The binder covers a patch of a ParB/Sulfiredoxin domain-containing protein from Pseudomonadota where the two ends of the target sequence lie close together. The patch is a mix of loop, strand and helix, with nonpolar side chains beside exposed backbone.

Target sequence: MLCALPVHFVRSDAILPNECHYPEHAASLAETLRREQLWRIPIVLECNSLAVMDGHHRLQAALQLKLAYVPCLLLGYGDVEVIATREGYLVTPQEIVRRARAQDLYPPKTTRHRFPSALPTCNVSVCLL

Starting minibinder, 63 residues: MSKEEIKELYNRFMNEVTKTFQDLVNSLRRKGELTPDVLKAVKEMFKIIREALEAGYKAVMAL

In silico complex, binder last:
Amino acid sequence: MLCALPVHFVRSDAILPNECHYPEHAASLAETLRREQLWRIPIVLECNSLAVMDGHHRLQAALQLKLAYVPCLLLGYGDVEVIATREGYLVTPQEIVRRARAQDLYPPKTTRHRFPSALPTCNVSVCLL
Amino acid sequence: MSKEEIKELYNRFMNEVTKTFQDLVNSLRRKGELTPDVLKAVKEMFKIIREALEAGYKAVMAL
């Protein structure tokens, strides 16, 4: 169960996106975070590279709000399925990590991760991040 | 003690520390005492405690 995993506070500038984002969606999330002052869902990262598995728009929102840290879960791909949702792109764990390290981003909505259970809530006050 | 129990203890302790600092910030805000300098100090203390807890957790999990 993902709810049994430790929540880590990871520096926002160490997290590696691998997929482009929609700026309007990131701005909307930043506005919600600023208004509510509550980070509800941890970002999910590959444990070695810190490549994003889930939370690309939340990462951008954190950067817009200049948060130093974000709550994260760290996982390996052993229990996570990932598929391509855009034709013509190779989507594998290895290619995702390669793109994250090279900053060779997929277009938006290219990857979809399936986790073994629902993502837990962490409900951390934004003012402490 | 099992690795699962150690993870549970870490999560409980981190949650309690986080709640304590959230309550502190809220209390200071209600009193009108949450200046930028005070918030910066509170954030730094929270960071130090998180790092110490994570270091202890990593050390115990490596046994």

Two binder helices span this surface, from target P6, H8 and F9 across to target Y69 and L128. Every structure and binding outcome here comes from computation, and none from measurement. Each mutant is built on the baseline, the best design so far, and its substitutions carry forward only if it becomes the new baseline. Residues belong to the binder unless marked as the target's.

The first mutant combines F to V at position 21 with R to A at position 50. F21, on helix 1, rests against target L128, and R50, on helix 2, against target F9. Predicted binding is reduced. No reliable bound arrangement emerges; shortening both side chains may remove useful packing, but their effects cannot be separated.

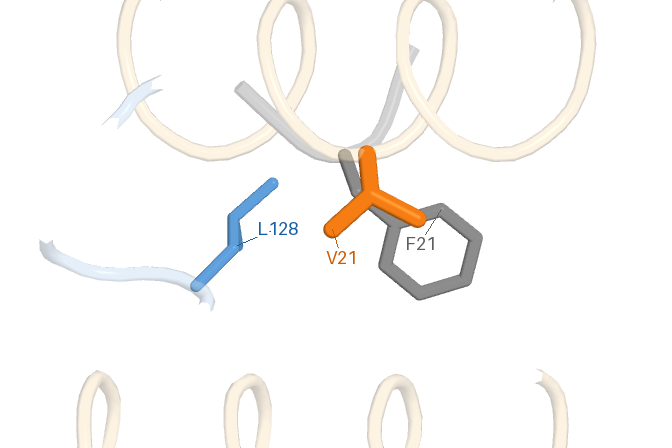
F to V at position 21 beside target L128, with the old side chain gray, the new one orange and the target blue. Only one of the repeated predictions is pictured each time, with dashes for its possible hydrogen bonds; the description keeps to bonds found in a majority of the models.

N to Y at position 11 comes with R to L at position 50. N11 hydrogen bonds to the backbone of target L5, while R50 lies against target F9. The pair is predicted to destabilize the complex severely. The binder cannot be placed with confidence, so crowding by the bulky tyrosine is only a conjecture.

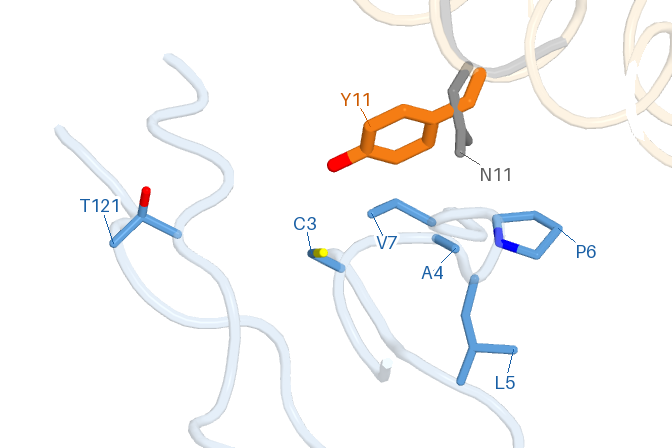
N to Y at position 11, overlaid on the earlier pose, near target A4, L5 and P6.

K to F at position 7 replaces a helix 1 lysine that only grazes target A4. The substitution is predicted to diminish binding. The binder's placement becomes uncertain, which the lysine's marginal contact does not explain.

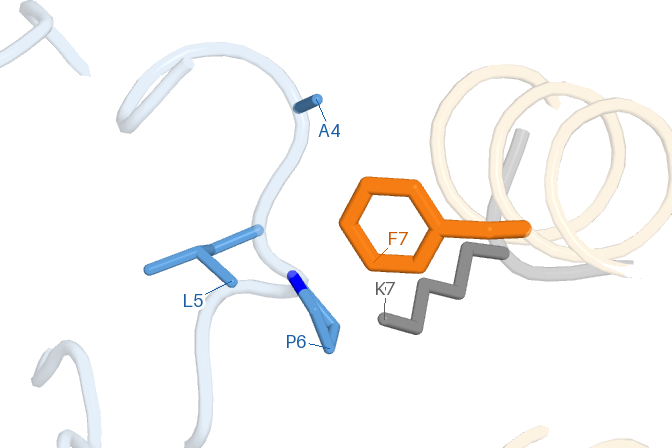
K to F at position 7 near target A4, L5 and P6.

M to Y at position 14 alters a helix 1 residue that leans on target F9. The modelled interface deteriorates. Y14 touches target V7 and F9 and bonds to the V7 backbone, but N11 loses its bond to target L5 and Y57 leaves target P6. Fitting the ring apparently costs contacts elsewhere.

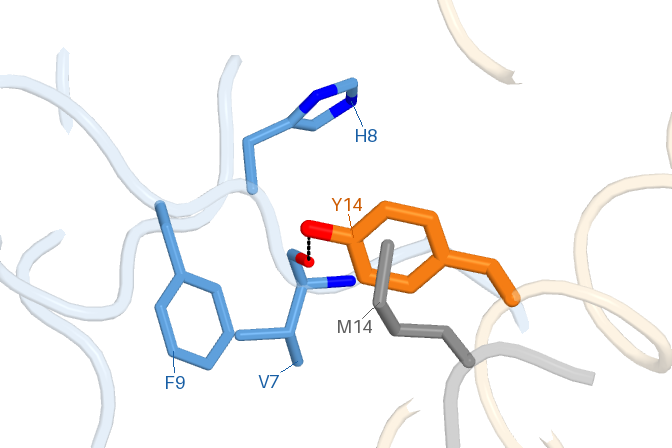
M to Y at position 14 with target V7, H8 and F9.

T to I at position 18 changes a helix 1 threonine just within reach of target F9, V124 and L128. Predicted binding is improved, and this mutant becomes the baseline. I18 settles against target F9 and V124, and R50 gains contact with target Y69. A larger, nonpolar side chain probably fills this hydrophobic space better.

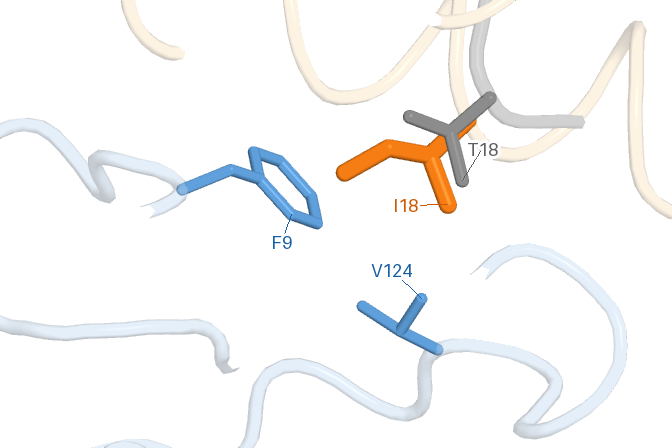
T to I at position 18 with target F9 and V124.

Q to M at position 22 replaces a helix 1 glutamine that bonds to the backbone of target N123 and S125 and lies against target V124 and S125. This is predicted to destabilize the complex. Methionine keeps the packing but lacks the amide for those hydrogen bonds, a likely cost in this baseline.

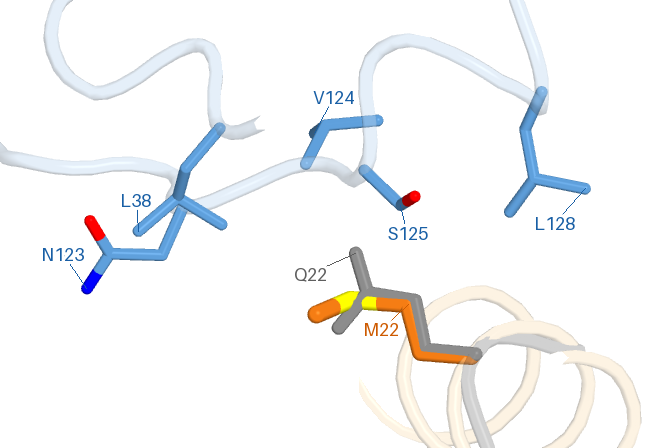
Q to M at position 22 beside target N123, V124 and S125.

Another mutant joins Q to M at position 22 with K to R at position 43. Q22 holds the backbone of target N123 and S125, and K43, on helix 2, contacts target L128. Predicted binding is reduced. R43 keeps that contact and bonds to the backbone of target C127, while M22 touches only target S125. The new bond seemingly fails to offset the glutamine's loss.

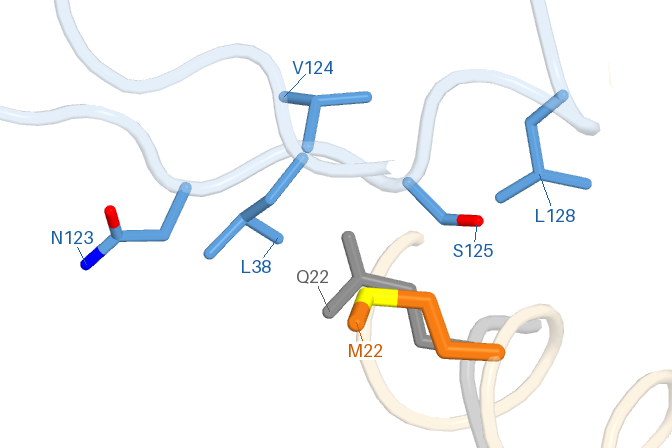
Q to M at position 22 with target N123, V124, S125 and L128.

N to E at position 11 is paired with M to Q at position 14. In this baseline N11 bonds to the backbone of target A4, and M14 brushes target V7 and F9. The modelled interface deteriorates sharply. E11 meets target P6 and Q14 bonds to the target V7 backbone, but Y10 loses its own bond there, I18 leaves target V124 and Y57 leaves target P6. Added charge and polarity may suit this largely nonpolar stretch poorly.

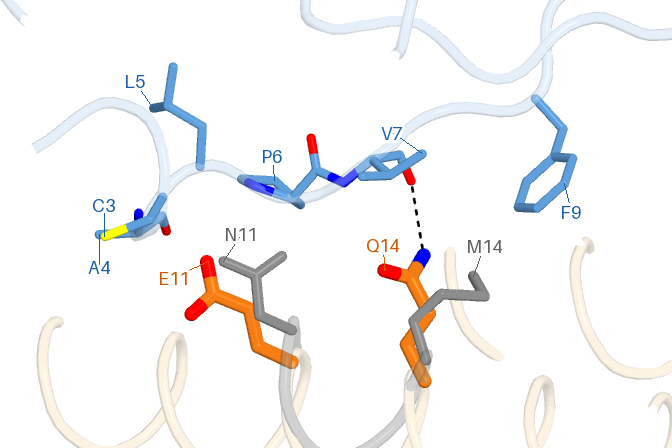
N to E at position 11 and M to Q at position 14 near target A4, P6, V7 and F9.

N to D at position 11 accompanies I to T at position 18. N11 bonds to the target A4 backbone, and I18 sits on target F9 and V124. Together they are predicted to diminish binding. D11 contacts target P6, T18 scarcely reaches the isoleucine's partners, and Y10 loses its bond to target V7. Undoing the earlier gain at position 18 probably contributes, leaving the aspartate's role unclear.

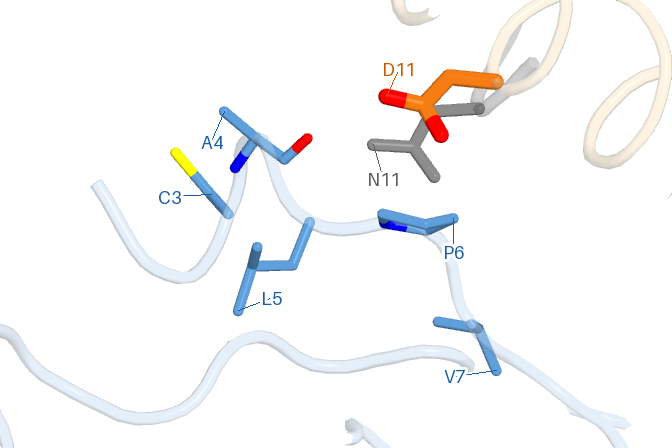
N to D at position 11 near target A4, P6 and V7.

I to Y at position 18 and F to L at position 21 change neighbors on helix 1, the former against target F9 and V124, the latter against target L128. Predicted binding is greatly reduced. The binder sits differently, with Y18 on target F9, Y69 and L129, and L21 hardly reaching target L128. Tyrosine may be too large for the original space, leucine too short, or both.

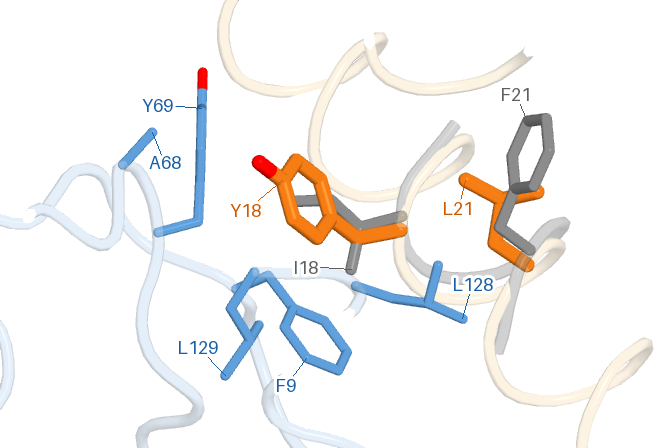
I to Y at position 18 and F to L at position 21, with the old binder overlaid on the new pose, near target F9, Y69, L128 and L129.

On helix 2, K to I at position 47 comes with E to D at position 51. K47 lies against target Y69, which E51 only skims. The modelled interface deteriorates. I47 still meets the ring, while D51 has no lasting contact. Shorter side chains may serve this edge less well, though neither substitution is isolated.

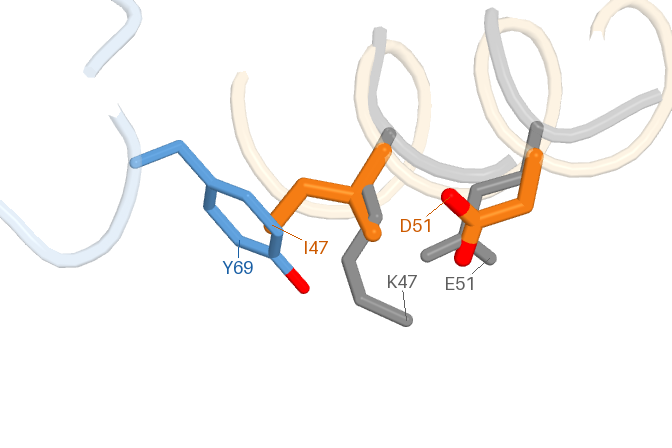
K to I at position 47 and E to D at position 51 beside target Y69.

Y to F at position 10 is combined with L to Y at position 24, both on helix 1. Y10 rests on target P6 and bonds to the target V7 backbone, whereas L24 has no consistent partner. The mutant is predicted to destabilize the complex. F10 retains the packing without the bond, and Y24 stays out of contact. The missing hydroxyl is a plausible cause, but Y24 could act indirectly.

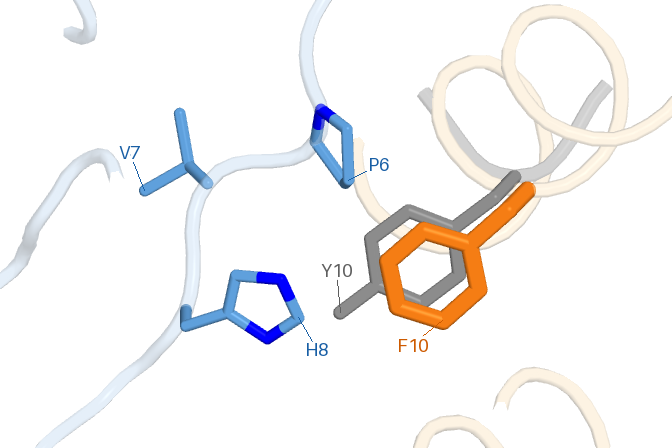
Y to F at position 10 with target P6, V7 and H8.

R to P at position 50 replaces an arginine lying across target F9 and Y69. It is predicted to diminish binding drastically. No dependable bound structure results. Proline lacks the backbone hydrogen that a helix relies on, so it probably distorts helix 2.

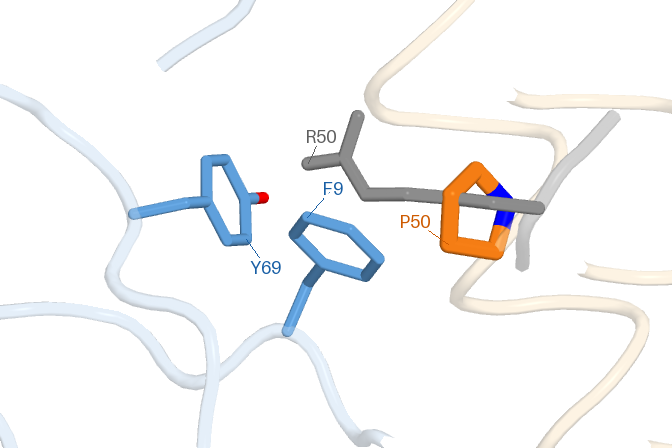
R to P at position 50 beside target F9 and Y69.

K to M at position 47 changes only the lysine against target Y69. Predicted binding is reduced. Methionine contacts the same ring, so the contacts offer no clear explanation. Like isoleucine, it removes a positive charge that may be useful here.

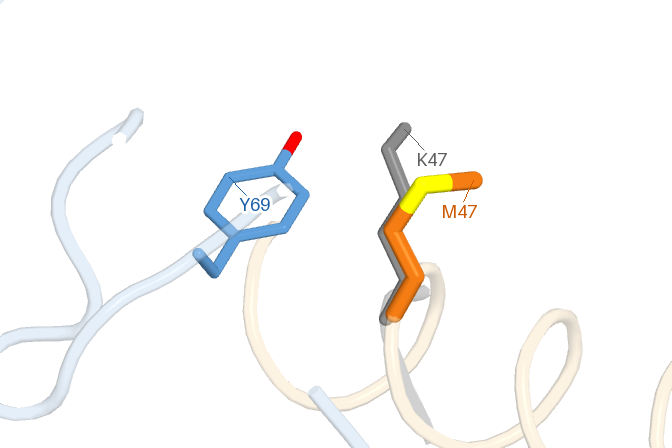
K to M at position 47 beside target Y69.

K to R at position 43 is next paired with A to E at position 55. K43 touches target L128, and A55, also on helix 2, makes no regular contact. Predicted binding is essentially unchanged, and the baseline stays. R43 keeps the packing and bonds to the target C127 backbone, E51 bonds to target Y69, and E55 remains unengaged. Such bonds may gain little over bonds to water.

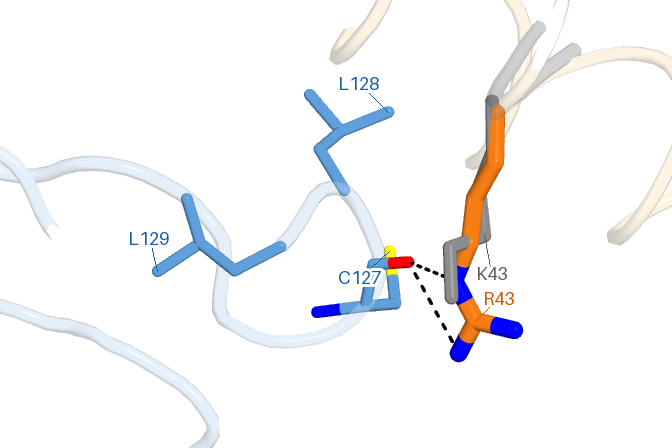
K to R at position 43 with target C127, L128 and L129.

E to D at position 54 shortens a helix 2 side chain that bonds to the backbone of target F9. The modelled interface deteriorates. D54 bonds to target H8 instead, Y10 trades its bond to target V7 for contact with that histidine, and N11 meets target P6. Aspartate probably lacks the reach to preserve the earlier arrangement.

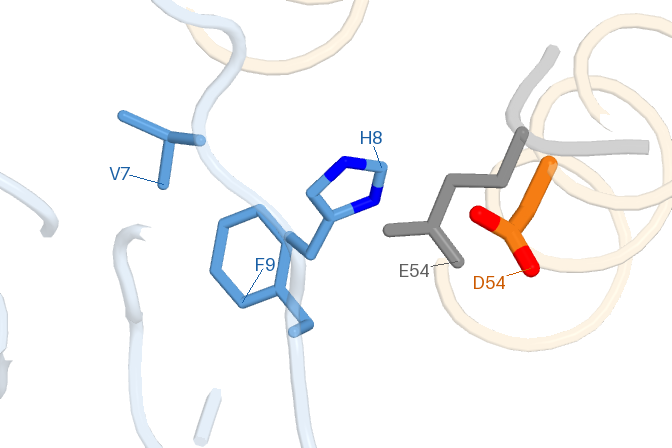
E to D at position 54 with target V7, H8 and F9.

N to A at position 11 comes with R to I at position 50. N11 bonds to the target A4 backbone, and R50 covers target F9 and Y69. The pair is predicted to stabilize the complex, and both substitutions enter the baseline. A11 sits on target P6, and I50 keeps both aromatic partners. Y10 gains contact with target H8, K43 reaches target C127 and E51 bonds to target Y69, although Y10 loses its bond to target V7 and Y57 leaves target P6. Compact nonpolar packing may outweigh the lost bonds, but neither substitution can be credited alone.

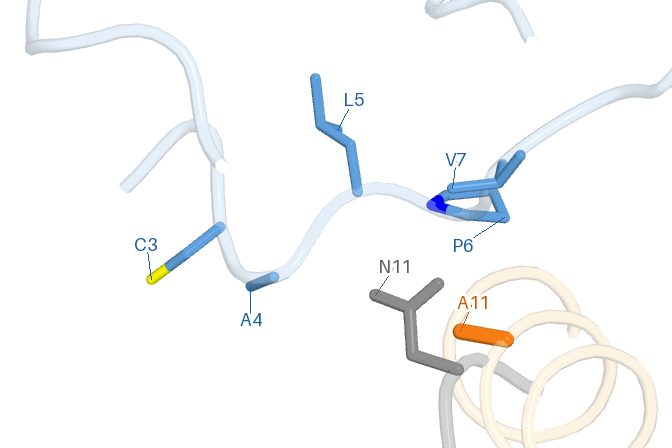
N to A at position 11 near target A4, L5 and P6.

V to S at position 25 alters a helix 1 valine resting on target C127. Predicted binding is about the same, so the baseline keeps valine. Serine only grazes the cysteine, suggesting that this contact contributes little.

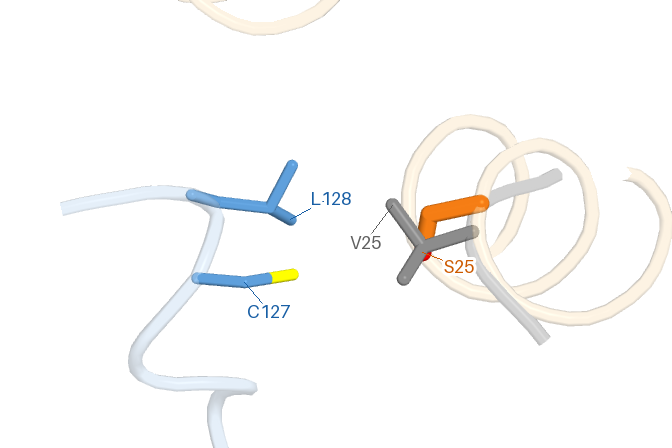
V to S at position 25 beside target C127 and L128.

Q to M at position 22 is now combined with I to K at position 50. Q22 contacts target V124 and S125 and bonds to the latter's backbone, while I50 touches target F9 and Y69. The combination is predicted to boost binding and becomes the baseline. The binder shifts: M22 lies against target V124, S125 and L128, and K50 retains both aromatic partners. M14 moves from target F9 to target P6, N15 meets that proline and bonds to the target L5 backbone, and Y10 leaves target P6 and H8. Since methionine was unfavorable earlier, its value probably depends on the surrounding substitutions and shifted placement; the lysine's share is unresolved.

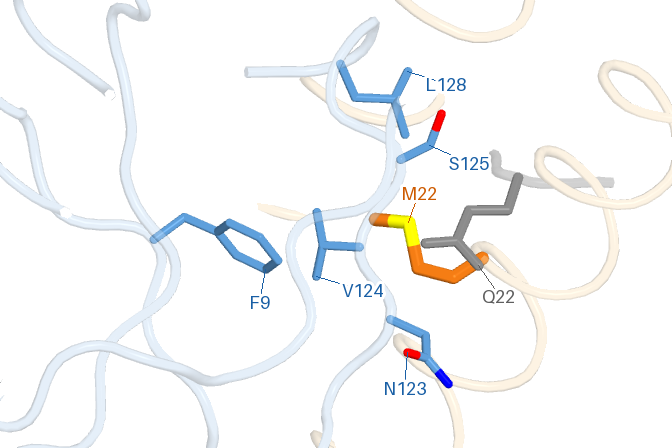
Q to M at position 22 with target F9, V124, S125 and L128.

This last mutant is the best design overall, with a confidently modelled interface and predicted binding far better than at the start. Its net substitutions are N to A at position 11, T to I at position 18, Q to M at position 22 and R to K at position 50.

Final sequence: MSKEEIKELYARFMNEVIKTFMDLVNSLRRKGELTPDVLKAVKEMFKIIKEALEAGYKAVMAL

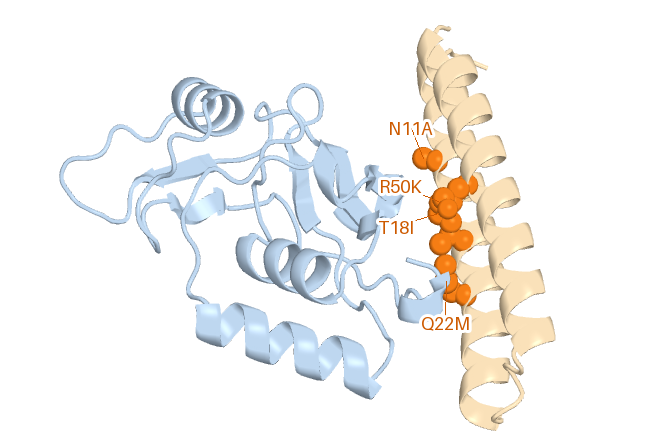
The final complex, with the target pale blue, the binder pale orange and side chains that differ from the start as orange spheres.

The predictions favor a largely nonpolar face on helix 1: small A11 and flexible M14 on target P6, branched I18 on target V7 and F9, and aromatic F21 on target L128. Position 22 depends on context, with glutamine favored in an earlier baseline and methionine present alongside A11 and K50 in the best design. The amides of N15 and N26 bond to exposed target backbone, the former at L5 and V7 and the latter at N123, though neither position is varied.

On helix 2, the favored design has F46 bridging target F9 and L128 and Y57 against target P6 and H8, both also unvaried. Position 50 suits a side chain with enough hydrocarbon to cover target F9 and Y69, as arginine, isoleucine and lysine all do. Lysine is preferred at position 47 and glutamate at 54, while 25 tolerates serine. The predictions disfavor proline at position 50, phenylalanine at 7 and tyrosine at 14. On the weaker evidence of paired substitutions, they also disfavor acidic or bulky residues at 11, tyrosine at 18 and smaller side chains at 21.